The target is an aminotransferase class I/class II domain-containing protein, or possibly one domain of it, with the sequence: MEHPEITERTVEKYKRRLSILVETLNSLGFNAKMPGGSFFLFVGIPKGIKGGRRFANGEEFSQFLITEMLISTVPWDDVGHYVRFSATFAAKGEEEEARIMQEIKARLSSVEFEF

The starting design is a 70-residue minibinder: QRLVVYVPRAVLRDPSGPSVIFVRPDDGSIDAPAPALPDVSPAERRRARRQLRRLLAVLRERGVTVTEID

A model of the two together, with the target as the first chain:
Amino acid sequence: MEHPEITERTVEKYKRRLSILVETLNSLGFNAKMPGGSFFLFVGIPKGIKGGRRFANGEEFSQFLITEMLISTVPWDDVGHYVRFSATFAAKGEEEEARIMQEIKARLSSVEFEF
Amino acid sequence: QRLVVYVPRAVLRDPSGPSVIFVRPDDGSIDAPAPALPDVSPAERRRARRQLRRLLAVLRERGVTVTEID
């Protein structure tokens, strides 16, 4: 017999994180779409920061996120220019999860991205 | 306030696990790794590991103690 509550709890956790991440990124002008069955969210990169640095590809944008915002994403430049966000970050329960999501939002909101 | 990050070596080996997002001191607790996605390619794992190590390097440059654990 399967353990449906364990599987269901896992799915709910990652769907919640992904939903919050999609909402956050879209509030900042990304064109993020809820993934159908993945722990990962791919988004097209911005052209740059308004009045500031430009990003030529996912590698440059991902490095900016690491160095300036301490957010790790995976660059994906094979077809187009994307970065991968992950819902698999560490958190002690839902309260810390919410705090981490708010921190991600605060960091990403510290600049105005231009698309 | 001093910041410390604990990173299990198993997380470094399995990039389908949590991304390291800058955490507060003493917050080394990590969810059990998400079930590995069976179809995460070796290239995806290598890319994720590289990005994690880059993040840890930036944290070390900023004076954050980063400790790898078993």

The target site spans helical residues, including E59, I66, T67, E96, R99, I100 and I104; strand residues, including F40, V74 to W76 and R84 to S86; and loops that carry F39, L70 to T73 and T88 to K92. Every structure and binding outcome described here is computed, and none comes from experiment. Each candidate mutates the binder and is compared with the baseline, the best design up to that point. The first baseline is the starting design, which cannot be placed on the target with confidence.

In this binder, S16→P/D27→G is not predicted to alter binding. Proline stiffens one loop position and glycine loosens another, but the binder still has no reliable placement from which to read contacts. Neither mutation is kept.

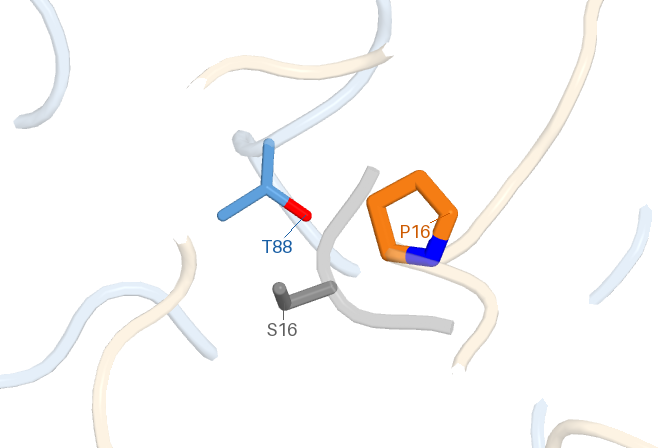
S16→P near target T88, with the old binder laid onto the new pose, the old side chain in gray, the new one in orange and the target in blue. Throughout, dashed lines are the polar contacts of just the one model drawn; the text goes by what most predictions agree on, which may be fewer bonds.

For this binder, V20→Y/I21→L is modelled as roughly binding-neutral. The candidate puts a hydroxyl-bearing ring and a differently branched aliphatic side chain into a loop, yet its position on the target remains uncertain. The baseline stands.

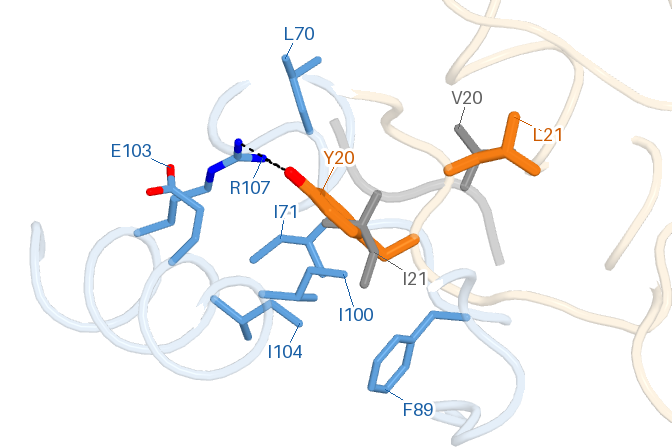
V20→Y/I21→L with target L70, I71, F89, I100 and I104.

Put simply, V20→F is predicted to make this binder stick to the target more tightly. A defined pose appears, with the new loop phenylalanine resting against target I71, F89 and I104. A large nonpolar ring plausibly anchors the binder in this hydrophobic patch, which valine may be too short to fill and tyrosine too polar to suit. This candidate becomes the baseline.

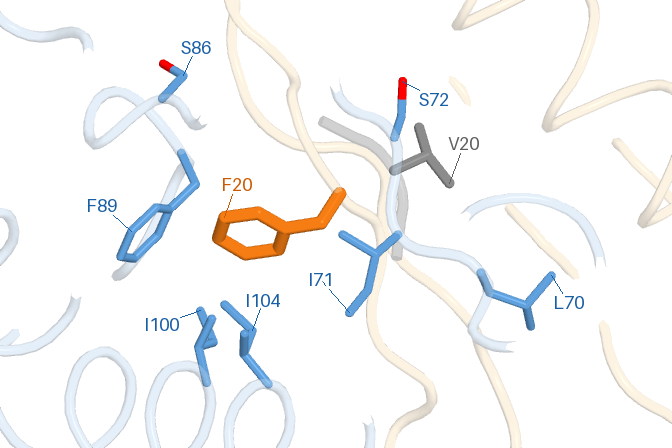
V20→F with target I71, F89 and I104, the old binder laid onto the new pose.

Relative to the baseline, P18→A/D31→N/P35→E is expected to bind better. On the binder's third strand, D31 lies near the similarly negative target E96, whereas neutral N31 lies against target F89 and A90 and hydrogen-bonds to the A90 backbone. In the loops, E35 gains a hydrogen bond to target Y14, and A18 gives up proline's marginal contact with target S72. Binder F20 also reaches target L21 and S86. Relief of charge repulsion may contribute, but the mutations cannot be credited separately. All three are carried forward.

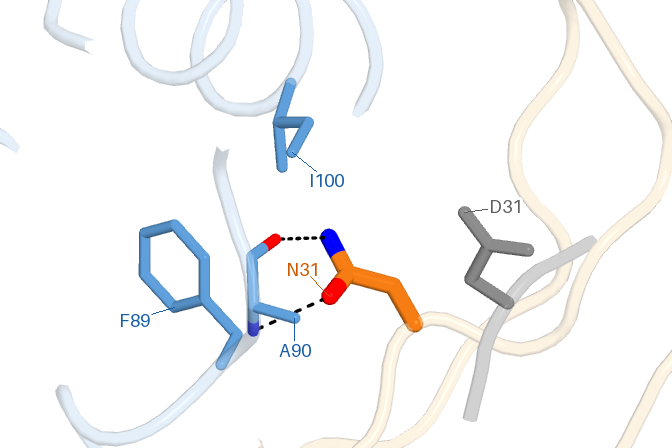
D31→N with target F89, A90 and I100, the old binder laid onto the new pose.

As a variant of the baseline, S19→G/I21→Y is predicted to be a much stronger binder. Glycine loses serine's contacts with target V74 and R84, but keeps the main-chain hydrogen bond with target T73 and adds one from its backbone to target S72. Y21 retains isoleucine's main-chain pairing with S72 and now also packs against that residue. The loop may fit more closely with no side chain at 19 and a broad ring at 21, although this candidate does not separate the effects. Both mutations enter the baseline.

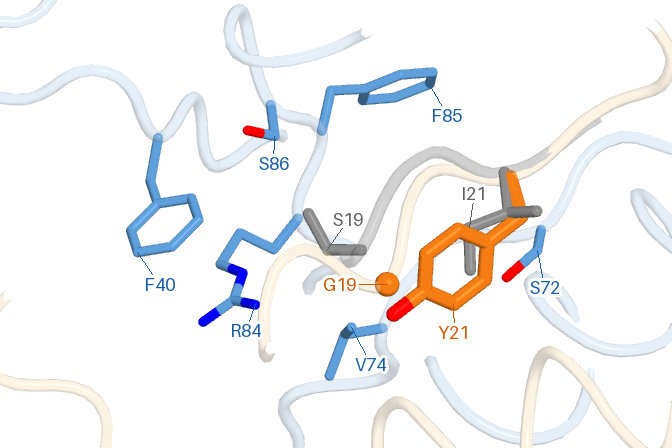
S19→G/I21→Y with target S72, V74 and R84.

In this binder, L3→P/V23→Y leaves predicted binding about the same. Loop position 3 makes no lasting contact as either residue. On the second strand, V23 only grazes target R107, while Y23 hydrogen-bonds to it through the backbone and both pairs with and packs against target L70. These gains may be offset nearby, where binder D26 loses its salt bridge to target R99 and binder R24 approaches that like charge. The baseline is retained.

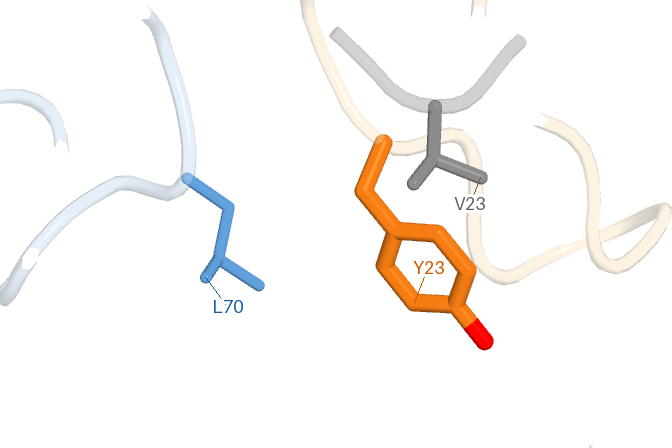
V23→Y beside target L70.

For this binder, A32→L is predicted to hinder binding. Both side chains only brush target A90, so the larger one gains nothing at this loop position. Binder G19 loses its pairing with target T73 and binder P25 leaves target I100, suggesting that the added bulk shifts the fit indirectly. Alanine stays.

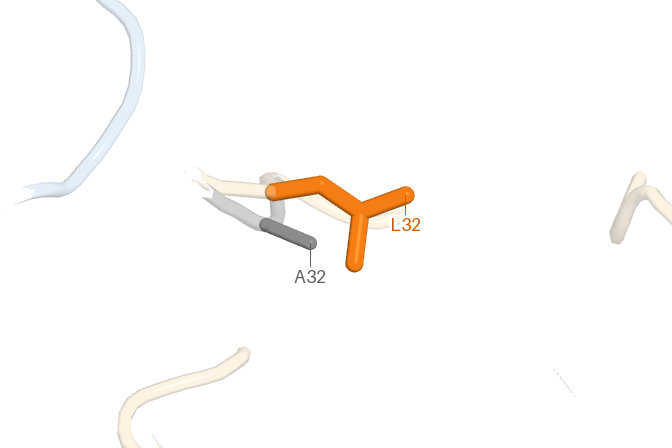
A32→L, with no target residue close enough to be drawn.

Put simply, A43→E makes the modelled binder stick about as tightly as before. Neither residue at this position in the second helix holds a contact with the target, which probably explains why the charge is tolerated. The mutation is not adopted.

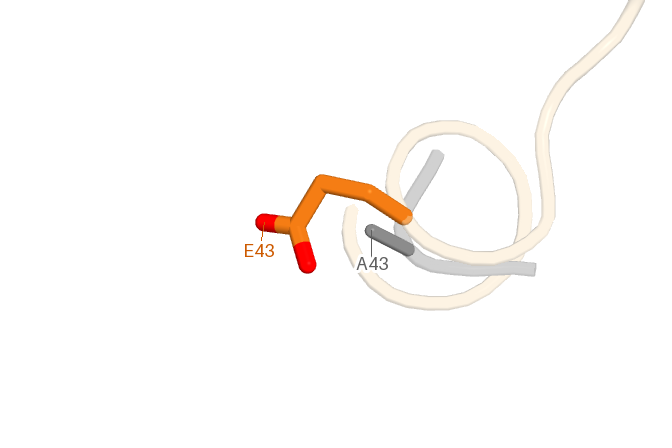
A43→E, with no target residue within drawing range.

Relative to the baseline, F20→Y/E44→Q is expected to bind far worse. F20 nestles among target I71, F85, S86, F89 and I104, but Y20 merely skims target S72, and neighbouring binder G19 loses its hydrogen bonds. In the second helix, Q44 still touches target W76 and adds target F40, but lacks glutamate's salt bridge to target R84. The cost of burying a hydroxyl would fit the earlier tyrosine result at 20, though the lost charge may also matter. Both mutations are discarded.

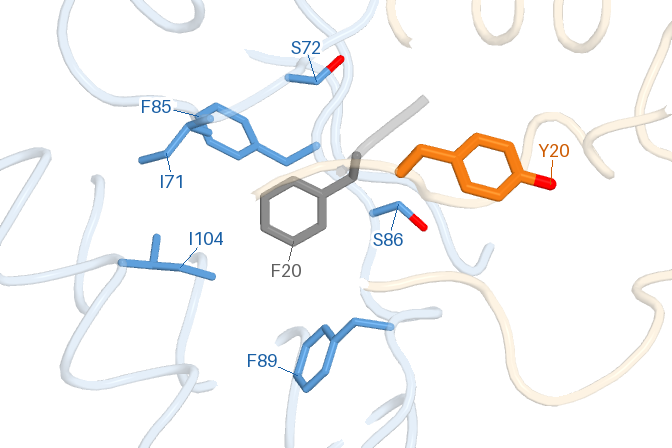
F20→Y with target I71, S72, F85, S86, F89 and I104.

As a variant of the baseline, D27→E is computed to be a weaker binder. D27 sits in a loop without steady target contact, whereas the longer glutamate brings its negative charge close to target E96. Repulsion is the likely cost, and aspartate is retained.

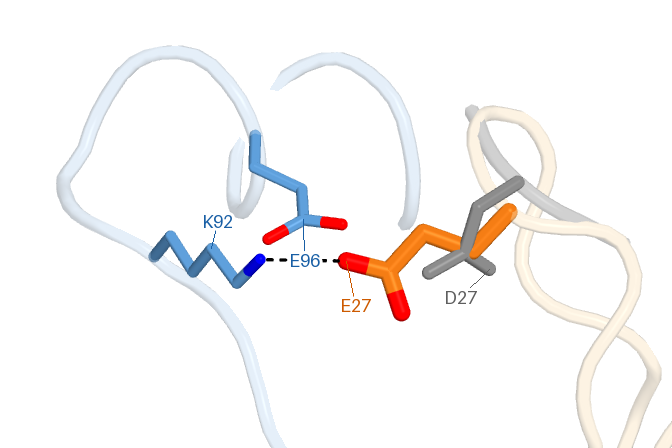
D27→E with target K92 and E96.

In this binder, R47→L/R50→V/V58→A does not appreciably change predicted binding. All three lie in the second helix. L47 trades arginine's hydrogen bond to the target P75 backbone for packing on P75, and still touches target V74. V50 forfeits the salt bridge to target E59, and A58 keeps target I66 but loses T67. New contacts from binder Q51 to target S62 and I66 may compensate. The baseline is unchanged.

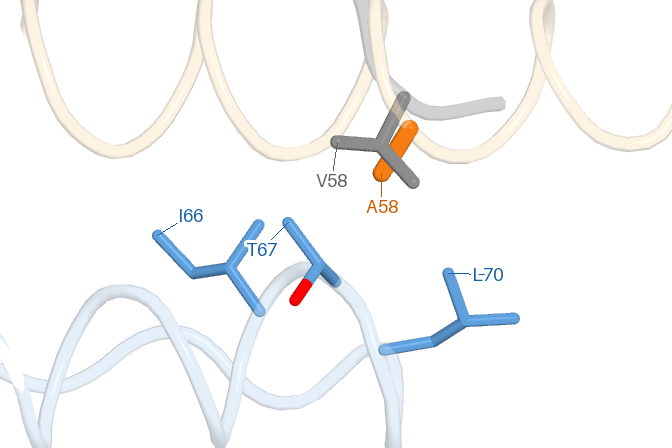
V58→A with target I66, T67 and L70.

For this binder, A18→P/G19→R/L55→V is predicted to hinder binding severely. The complex no longer has a dependable pose. In the baseline, the A18 backbone hydrogen-bonds to target R84, the G19 backbone to target S72 and T73, and helical L55 rests on target I66 and L70. Proline restricts the loop, arginine may crowd it, and valine shortens a hydrophobic contact, so any of them could contribute. None is kept.

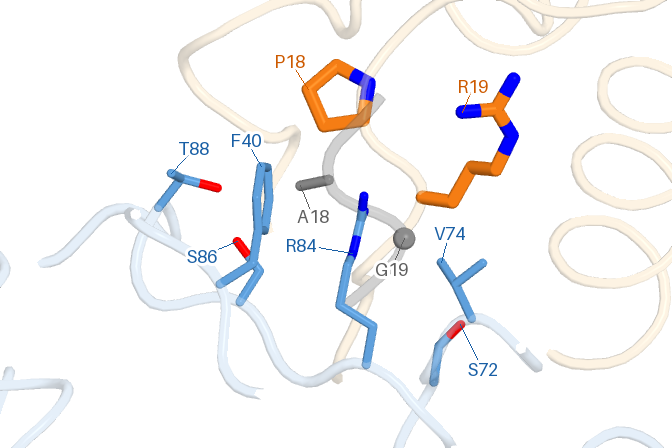
A18→P/G19→R with target S72, V74, R84 and S86.

Put simply, Y21→V is expected to make this binder stick far less tightly. Main-chain pairing with target S72 survives, but the packing against it disappears. Binder G17 and A18 also lose their hydrogen bonds to target R84, as G19 does to S72. The ring therefore seems to seat the whole loop in a way that the smaller, β-branched valine cannot. Tyrosine remains.

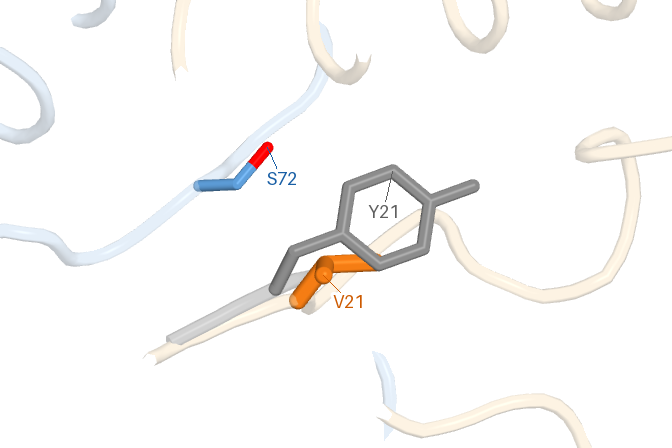
Y21→V beside target S72.

Relative to the baseline, R62→L is predicted to bind worse. From the second helix, arginine hydrogen-bonds to the backbone of target T67. Leucine has no side-chain donor and makes only glancing contact with target L70, apparently too little to replace that bond. The mutation is dropped.

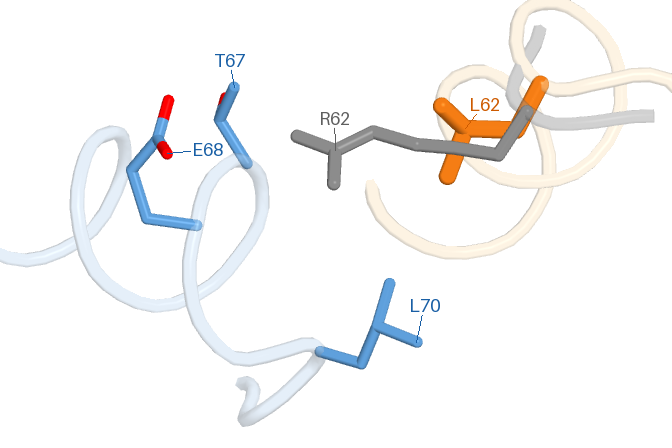
R62→L with target T67, E68 and L70.

As a variant of the baseline, L55→V alone is modelled as a much weaker binder. Leucine covers target I66 and L70, while valine keeps I66 but exchanges L70 for the polar S72. Leucine's reach probably matters, as may its greater preference for helices. This mutation could account for much of the earlier loss with A18→P/G19→R/L55→V, although here a pose persists. L55 stays.

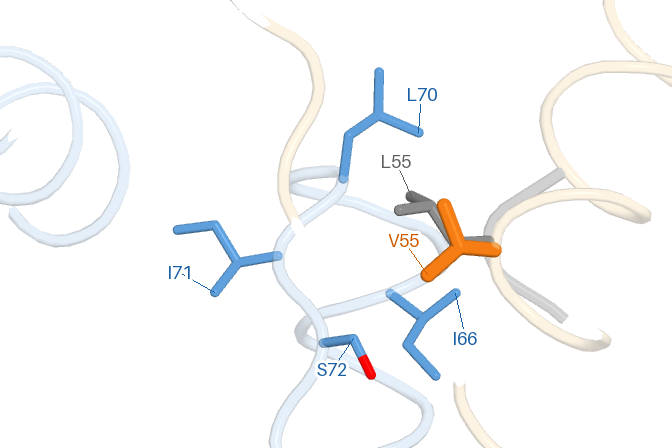
L55→V with target I66, L70, I71 and S72.

In this binder, F20→L sharply reduces predicted binding. Leucine touches only target S86, giving up I71, F85, F89 and I104. Hydrophobicity alone is thus insufficient. Taken with valine and tyrosine, the result suggests that the patch needs a large, flat ring without a polar tip. The baseline keeps phenylalanine.

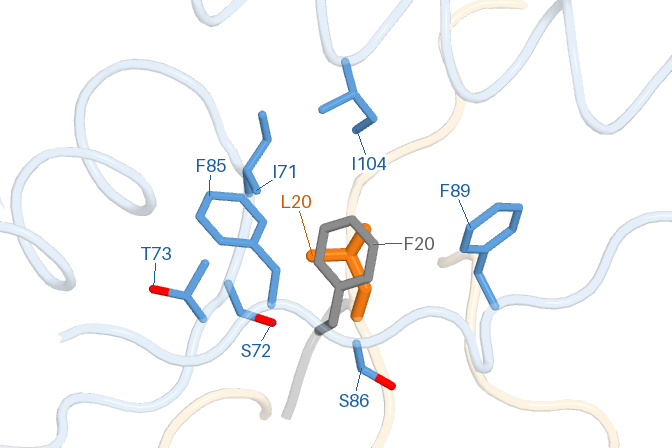
F20→L with target I71, F85, S86, F89 and I104.

For this binder, Y21→F/V40→L is expected to hinder binding. F21 preserves both the pairing with target S72 and the packing against it, so its own contacts reveal no role for the missing hydroxyl. In the loop before the second helix, L40 loses valine's contact with target F40. Binder P38 also leaves target F39, and binder G19 no longer pairs with target T73. The loss cannot be assigned to either mutation, and neither is adopted.

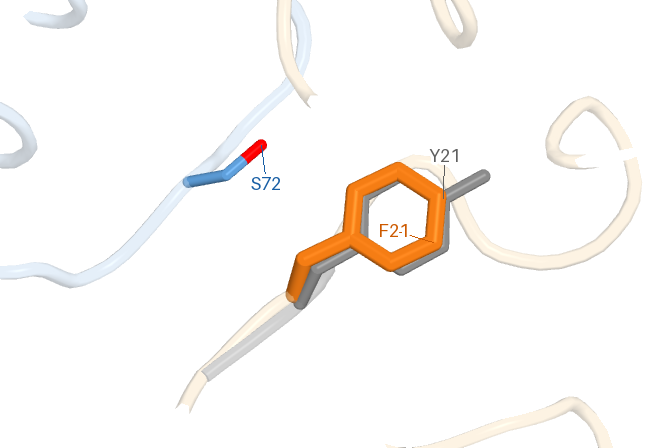
Y21→F beside target S72.

The best design overall carries P18→A/S19→G/V20→F/I21→Y/D31→N/P35→E. It has a confident modelled interface and is predicted to bind far better than the start: QRLVVYVPRAVLRDPSGAGFYFVRPDDGSINAPAEALPDVSPAERRRARRQLRRLLAVLRERGVTVTEID

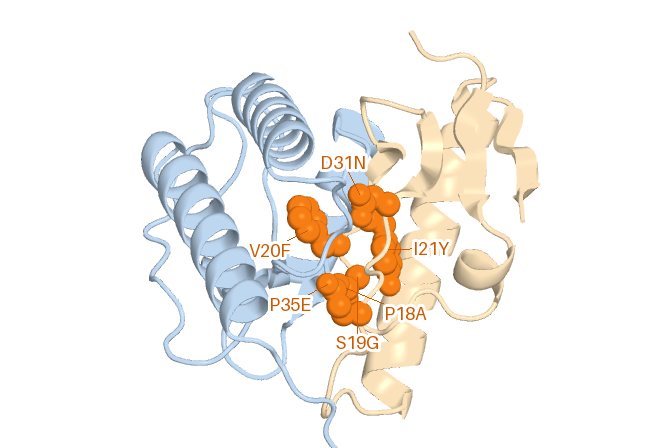
The final complex, with the target in pale blue, the binder in pale orange and the side chains that differ from the start as orange spheres.

Against this target, the predictions favor an interface centred on binder positions 17 to 22. Phenylalanine at 20 fills the patch around target I71, F85, F89 and I104, with binder F22 alongside on target F89, I100 and I104. Tyrosine at 21 lies on target S72, and the small G17, A18 and G19 offer their backbones to target R84, S72 and T73, although the identities at 17, 18, 19 and 22 are not tested individually. On the second helix, the predictions favor leucine at 55 over target I66 and L70, and arginine at 62 as a donor to the target T67 backbone. Neutral N31 against target F89 and A90, V40 on target F40, and E44 opposite target R84 are also favored, on the weaker evidence of combined mutations.

The changes to avoid, by the same predictions, are smaller aliphatic side chains at 20, 21 or 55, leucine at 32 or 62, an acidic side chain reaching toward target E96, and probably a hydroxyl on the ring at 20. Position 43 tolerates a charge, and positions 3 and 23, like 47, 50 and 58, accept the joint replacements tried with little predicted effect.